The target was FliJ from Xylophilus, a helical protein of the bacterial flagellar export machinery. The site was a helical surface with aromatic and aliphatic side chains in the middle and charged and polar ones around them. A 66-residue minibinder lay against it with two helices.

Target sequence: MVNALHGGLQVAIDLATRQRDQAAAQLSQARSAERGAQEQLDQLQTYAAEAESRWTLQAQVQASPELMQHHYQFMARLYQTVEMQRGVMAQHARQMNACALRLRDTELRLGSLQKVVARKHLEAERLQARRDQKDVDEFAAVQMRRLAAAPAFGGED

Starting binder: MEDEEEDEEEGEREIERFPRAMPILVVLMRRNGGSPEEIRRVIEFFLKDIKAIKEEVRRRRERRRR

Co-folded model of the target and the binder:
Amino acid sequence: MVNALHGGLQVAIDLATRQRDQAAAQLSQARSAERGAQEQLDQLQTYAAEAESRWTLQAQVQASPELMQHHYQFMARLYQTVEMQRGVMAQHARQMNACALRLRDTELRLGSLQKVVARKHLEAERLQARRDQKDVDEFAAVQMRRLAAAPAFGGED
Amino acid sequence: MEDEEEDEEEGEREIERFPRAMPILVVLMRRNGGSPEEIRRVIEFFLKDIKAIKEEVRRRRERRRR
Repeated sequence: MVNALHGGLQVAIDLATRQRDQAAAQLSQARSAERGAQEQLDQLQTYAAEAESRWTLQAQVQASPELMQHHYQFMARLYQTVEMQRGVMAQHARQMNACALRLRDTELRLGSLQKVVARKHLEAERLQARRDQKDVDEFAAVQMRRLAAAPAFGGED
Repeated sequence: MEDEEEDEEEGEREIERFPRAMPILVVLMRRNGGSPEEIRRVIEFFLKDIKAIKEEVRRRRERRRR
């Protein structure tokens, strides 16, 4: 009966551990996806700033209506794409927050189960220590009675 | 003189970054419903832009060496 209860508790800890590990993996995957999307956004933003600067300088020296219209349309599409990617980044942030909260919840549950096991182990150790001390005291008392009842020459009482 | 050297180094960094920006923009435009014609025009602009950057870097190297 006691072994079945401890076995069930260990099964619960094993399950909670797997759930914590799964939540950690999901968070790691979400962070990796966010880093990839952020890298894409950074590349586009950096290019956009450089292209705008080149276009501004070229417009001062050599500008035709056709070239200016093509640059304007290209830059507008580029900025639109950057803004759409910013929306994607917000979705990644929400996913990362959700995964982080789930990981926290699984860690708390695992920690609670581990504390229960630790308390049961400590209580069992205290009970065993009391029994061992009782056995030692009883053995010593028996030996003291043997010594007292057997005076140097077997006194009879 | 020193201003031209800094401009040349910036142009070279722009060339190094260009290859990543074009496929990123094309992929994102396709995901966001960009038409094939819009995407083709964007690619053509990228190719024209990189040629202009390489030509300007080459011109600055020639002025510096004179």

All structures and binding effects here were computed, not measured, and may be mistaken. Every swap was made in the binder, and each mutant was built on and compared with the incumbent, the best design up to that point.

## Mutant 1: Glu14Met/Glu38Trp

Glu14, on the binder's first helix, formed a salt bridge with target Arg54 while lying against the like-charged Glu50. Glu38, on the second helix, paired with target Arg77. Replacing both was predicted to weaken binding greatly. No reliable bound structure emerged. Losing two salt bridges was a plausible cause, though the swaps could not be judged separately.

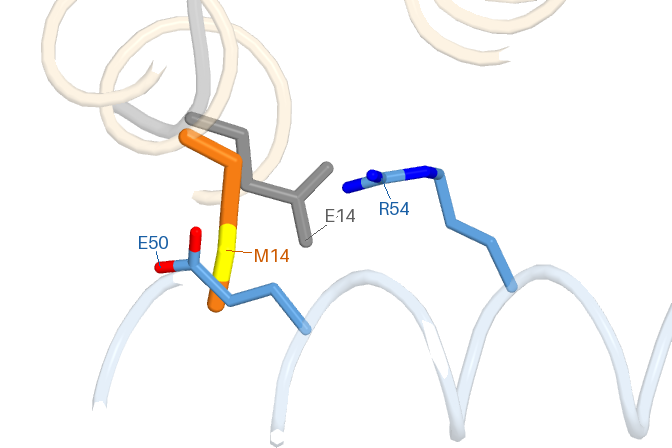
Glu14Met overlaid on the incumbent's pose near target Glu50 and Arg54, with the old side chain gray, the new one orange and target residues blue. Dashes in these pictures mark polar contacts in a single prediction; the text goes by what most predictions agree on, which may be fewer bonds.

## Mutant 2: Val42Phe

Val42, on the second helix, rested against target Phe74. With phenylalanine there, the design came out far behind in the prediction. Its placement on the target was uncertain, but a large ring may simply not have fitted where the compact valine had.

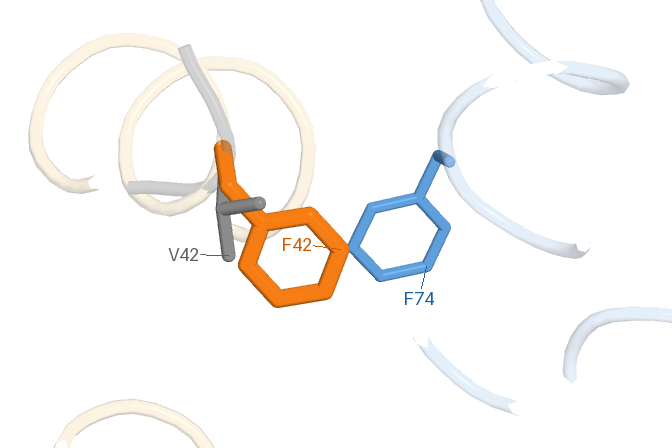
Val42Phe overlaid on the incumbent's pose beside target Phe74.

## Mutant 3: Glu38Met

This swap changed only the binder's partner for target Arg77. The mutant was a much poorer predicted binder, with no dependable pose. Methionine has roughly glutamate's reach but no charge, which suggested that the salt bridge mattered.

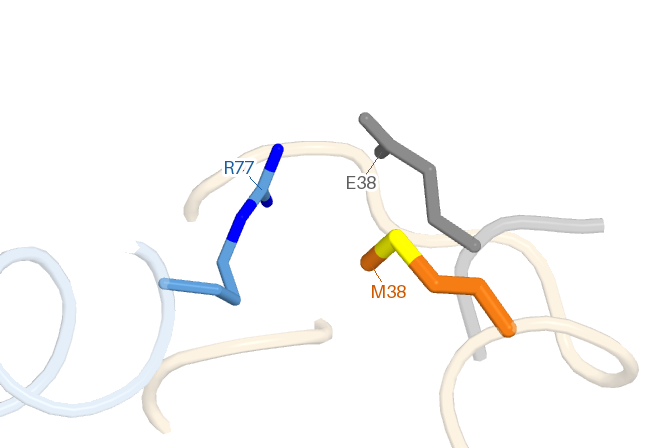
Glu38Met overlaid on the incumbent's pose beside target Arg77.

## Mutant 4: Phe46Leu/Ile53Tyr

On the second helix, binder Phe46 contacted target Tyr47 and Phe74, and Ile53 leaned on target Arg54. The double mutant was less likely to bind, by the model. Its contacts could not be read with confidence. Losing an aromatic ring at 46, adding bulk at 53, or both could have been responsible.

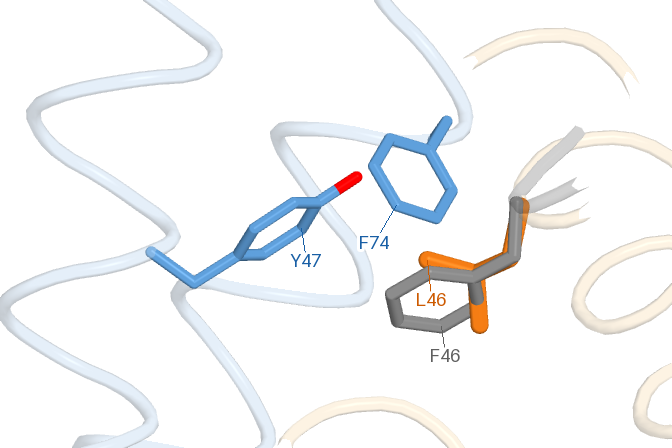
Phe46Leu with target Tyr47 and Phe74.

## Mutant 5: Phe18Ser/Leu28Phe

Both positions were on the first helix, where Phe18 only grazed target Tyr47 and Leu28 sat against target Thr81. Together the swaps were predicted to weaken binding sharply. No trustworthy complex was obtained, so it stayed unclear whether removing one ring or adding the other did more harm.

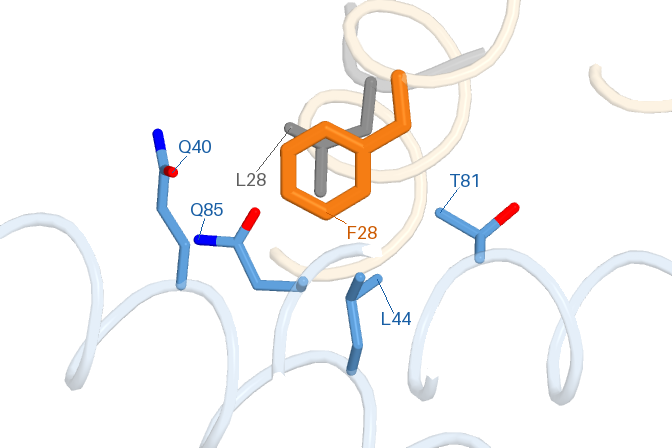
Leu28Phe overlaid on the incumbent's pose among target Gln40, Leu44, Thr81 and Gln85.

## Mutant 6: Phe46Pro

Proline replaced the binder ring that touched target Tyr47 and Phe74. This design fell far behind in the prediction and had no settled pose. Proline lacks the backbone NH needed for helical hydrogen bonding, so it probably disturbed the second helix as well as removing aromatic packing.

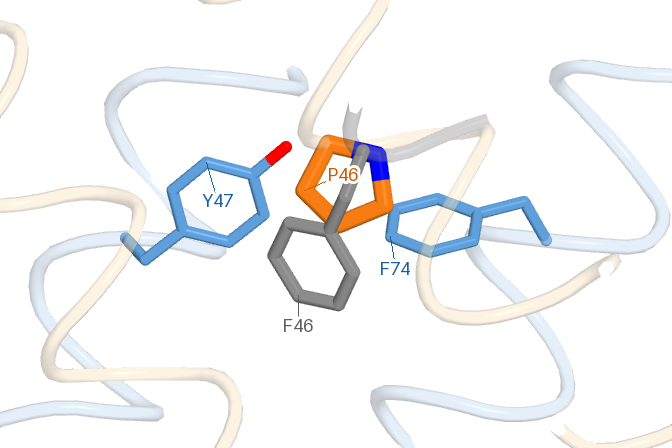
Phe46Pro overlaid on the incumbent's pose with target Tyr47 and Phe74.

## Mutant 7: Glu14Asn

Binder Glu14 had both an attractive neighbor on the target, Arg54, and a repulsive one, Glu50. Neutral asparagine made a poorer predicted binder. It hardly reached either residue, and binder Leu25 also lost contact with target Phe74. The salt bridge and packing were apparently worth more than relief from the repulsion.

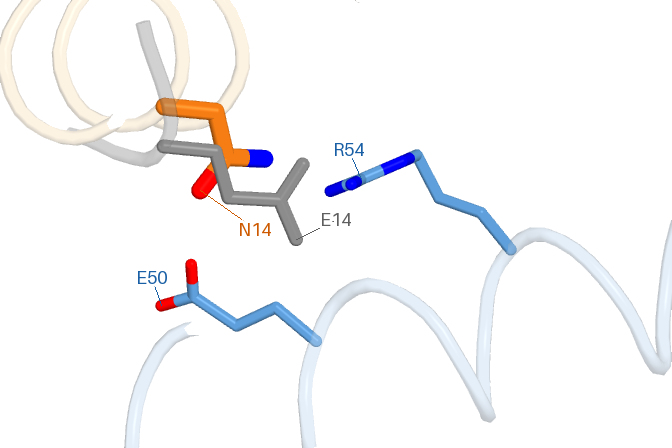
Glu14Asn with target Glu50 and Arg54.

## Mutant 8: Met1Gly/Leu25Val

Met1, at the binder's N-terminus, had no lasting target contact, whereas Leu25 on the first helix nestled against target Phe74, Leu78 and Thr81. By the model, this mutant was far less likely to bind. No convincing pose was found. Shortening residue 25 may have loosened hydrophobic packing in this background, but its effect was not isolated.

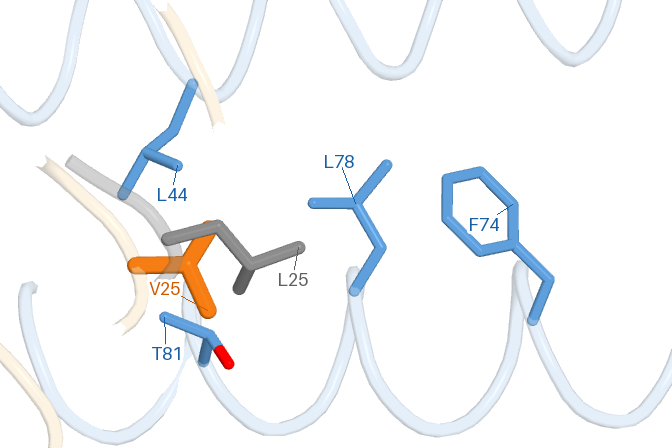
Leu25Val with target Leu44, Phe74, Leu78 and Thr81.

## Mutant 9: Ile53Ala

Binder Ile53 lay against target Arg54. Trimming it to alanine was predicted to strengthen binding, and the mutant became the incumbent. Ala53 still touched Arg54, and binder Phe18 now did too. The smaller side chain probably gave the arginine room to settle against that ring, a reading consistent with the earlier setback involving tyrosine at 53.

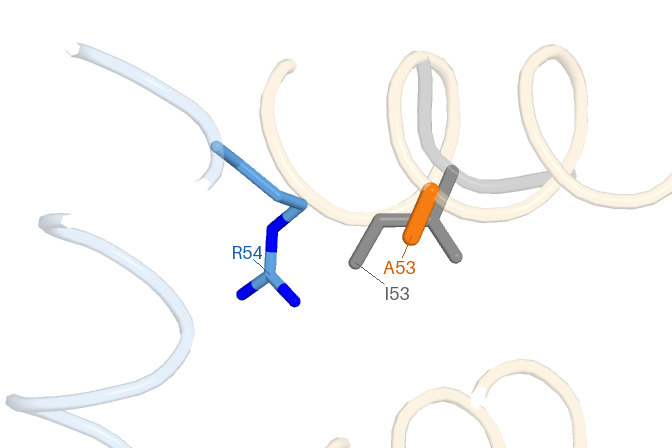
Ile53Ala beside target Arg54.

## Mutant 10: Glu14Arg

This swap reversed the charge of the binder residue that paired with target Arg54 and sat close to target Glu50. It came out behind in the prediction. Arg14 did bridge to Glu50, and binder Phe18 gained contact there, but the bridge to Arg54 was gone. Binder Arg17 also lost its own bridge to Glu50 and its contact with target Thr46. One new ion pair seemed to have cost two existing ones.

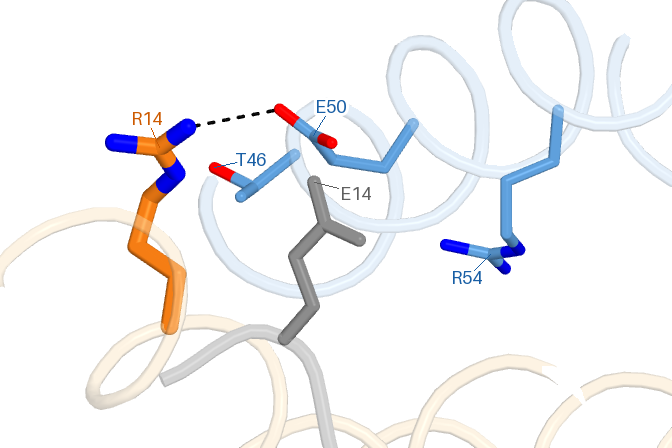
Glu14Arg with target Thr46, Glu50 and Arg54.

## Mutant 11: Ala21Val

Ala21, on the first helix, touched target Tyr47. Valine gave a better predicted binder and was carried forward alongside Ala53. It reached target Gln43 as well as Tyr47. Binder Arg17 gained a hydrogen bond to Gln43 and packing against Tyr47, while binder Arg20 let go of Gln43. The two extra methyl groups likely filled space that alanine had left open.

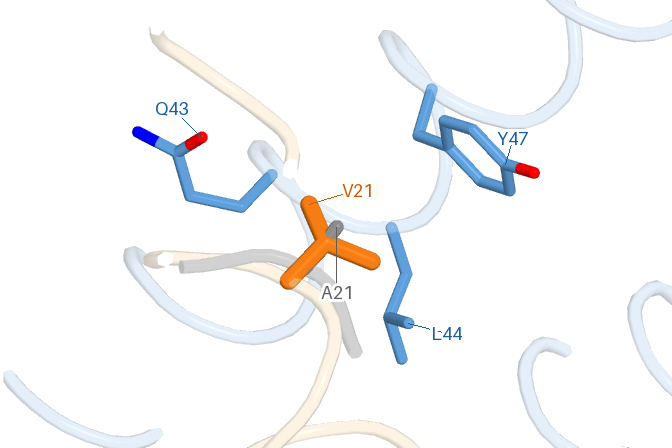
Ala21Val with target Gln43, Leu44 and Tyr47.

## Mutant 12: Leu25Val/Phe45Tyr

In the incumbent, Leu25 contacted target Leu44, Leu78 and Thr81, and Phe45 on the second helix lay against target His70, His71 and Phe74. The pair of swaps was predicted to strengthen binding, and both joined the incumbent.

Tyr45 kept the ring contacts and added a hydrogen bond to His71, while Val25 only brushed leucine's former partners. Binder Leu28, Val42 and Phe46 gained packing on target Met84, Arg77 and Phe74, respectively, although Ile24 lost target Gln43 and Leu28 lost target Gln85. The hydrogen bond and the repacking could each have helped, so neither swap earned sole credit. Leu25Val had also been in mutant 8, so its effect may have depended on the accompanying changes.

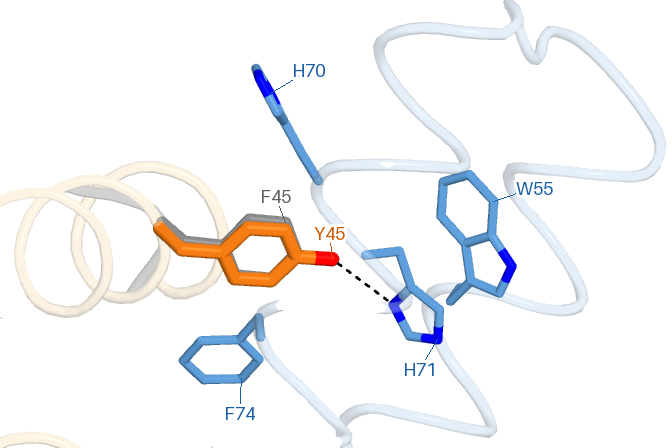
Phe45Tyr with target Trp55, His70, His71 and Phe74.

## Mutant 13: Leu28His

Binder Leu28 now rested on target Thr81 and Met84. Histidine left predicted binding essentially unchanged and was not kept. It preserved both contacts and hydrogen-bonded to target Gln85, while binder Val21 picked up target Leu44. The cost of partly burying a polar ring may have cancelled those gains.

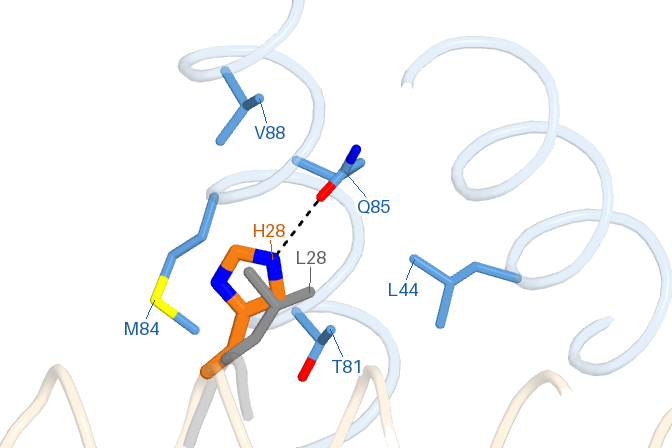
Leu28His with target Leu44, Thr81, Met84, Gln85 and Val88.

## Mutant 14: Glu14Lys/Asp49Asn

Binder Glu14 and Asp49 both formed salt bridges with target Arg54, one from each helix. Glu14 also lay against target Glu50, and Asp49 hydrogen-bonded to target Tyr47. The mutant was a far poorer predicted binder and could not be placed reliably. Arg54 had lost both acidic partners and presumably faced a lysine, a likely explanation that did not apportion the blame.

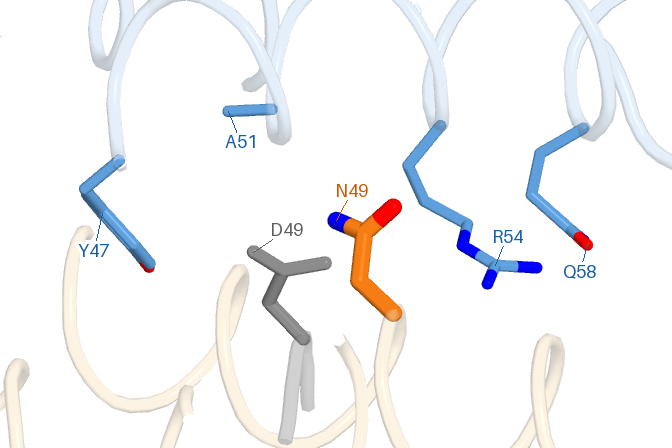
Asp49Asn with target Tyr47, Ala51, Arg54 and Gln58.

## Mutant 15: Gly34Glu/Tyr45Ser

Gly34, in the loop between the binder's helices, made no consistent target contact. Tyr45 lay against target His70, His71 and Phe74 and hydrogen-bonded to His71. The mutant came out about level in the prediction, so the incumbent stayed.

Ser45 made only glancing contact with His70 and Phe74, but Glu34 formed a salt bridge with target Arg77. The first helix's contacts also shifted: Glu14 moved from target Glu50 to Tyr47 and Ala51, Arg13 met Glu50, and Phe18 left Arg54. The new bridge may have offset the missing ring, though neither swap was tested alone.

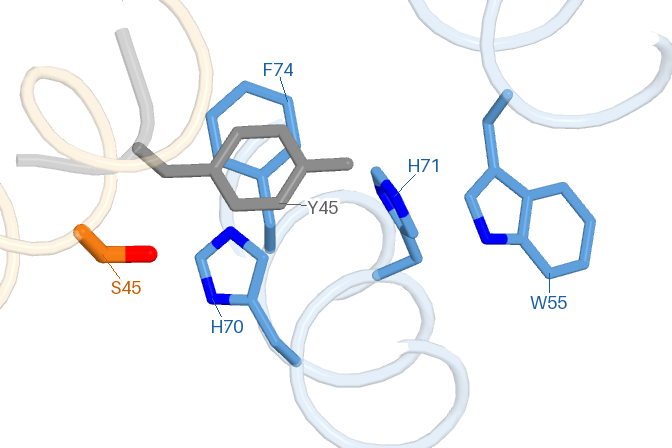
Tyr45Ser with target Trp55, His70, His71 and Phe74.

## Mutant 16: Glu38Gln/Tyr45His

Binder Glu38 paired with target Arg77, and Tyr45 held its packing and hydrogen bond at the target's His70, His71 and Phe74 patch. Changing both made the design much less likely to bind, by the model, and left its pose unresolved. Loss of the charge at 38 fitted the Glu38Met result, but histidine may have contributed too.

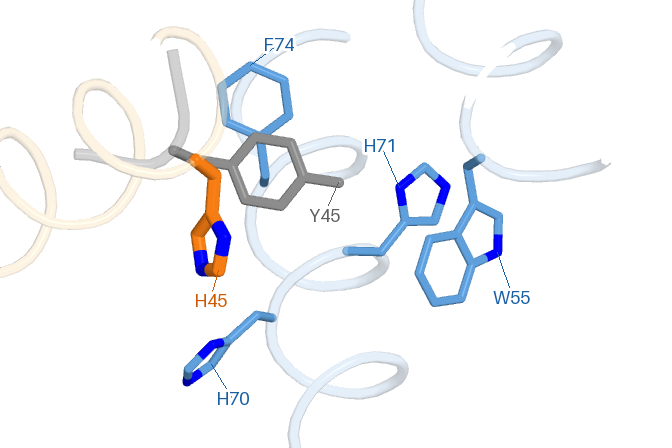
Tyr45His overlaid on the incumbent's pose with target Trp55, His70, His71 and Phe74.

## What the target wants

The best design was mutant 12, carrying Ala21Val/Leu25Val/Phe45Tyr/Ile53Ala relative to the start. It was a far better predicted binder than the starting design, with a confidently modelled interface.

Final binder: MEDEEEDEEEGEREIERFPRVMPIVVVLMRRNGGSPEEIRRVIEYFLKDIKAAKEEVRRRRERRRR

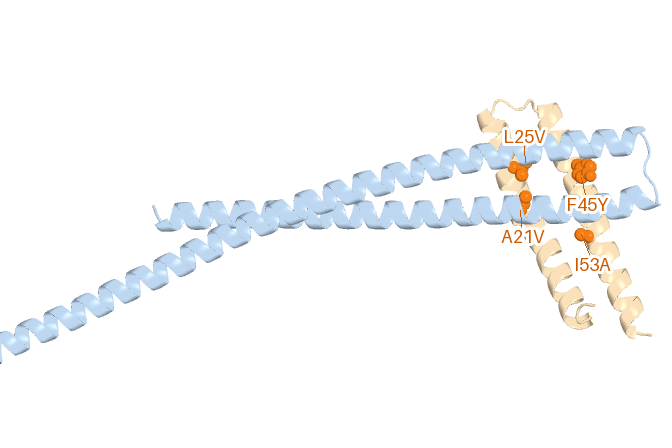
The final complex, with the target pale blue, the binder pale orange and the side chains that differ from the start as orange spheres.

The predictions favored acidic partners for the target's arginines: binder Glu14 and Asp49 for Arg54, and Glu38 for Arg77. Binder Arg17 complemented them by pairing with target Glu50 and hydrogen-bonding to Gln43.

Between these charges, they favored closely fitted packing. That meant valine at binder position 21 against target Gln43 and Tyr47, compact Val42 against Phe74, and Phe46 against both of those target rings. A small residue at 53 suited Arg54 and let binder Phe18 join it. Tyr45, adopted together with Val25, suited the histidine patch, although a design with serine at 45 and Glu34 held level. Binder Ile24 covered target Gln40 and Leu44, and position 28 accepted leucine or histidine against Thr81 and Met84.

The changes to avoid, by the model, were neutralizing Glu14 or Glu38, reversing the charge at 14, putting a bulky ring at 42, and placing proline at 46 in the second helix.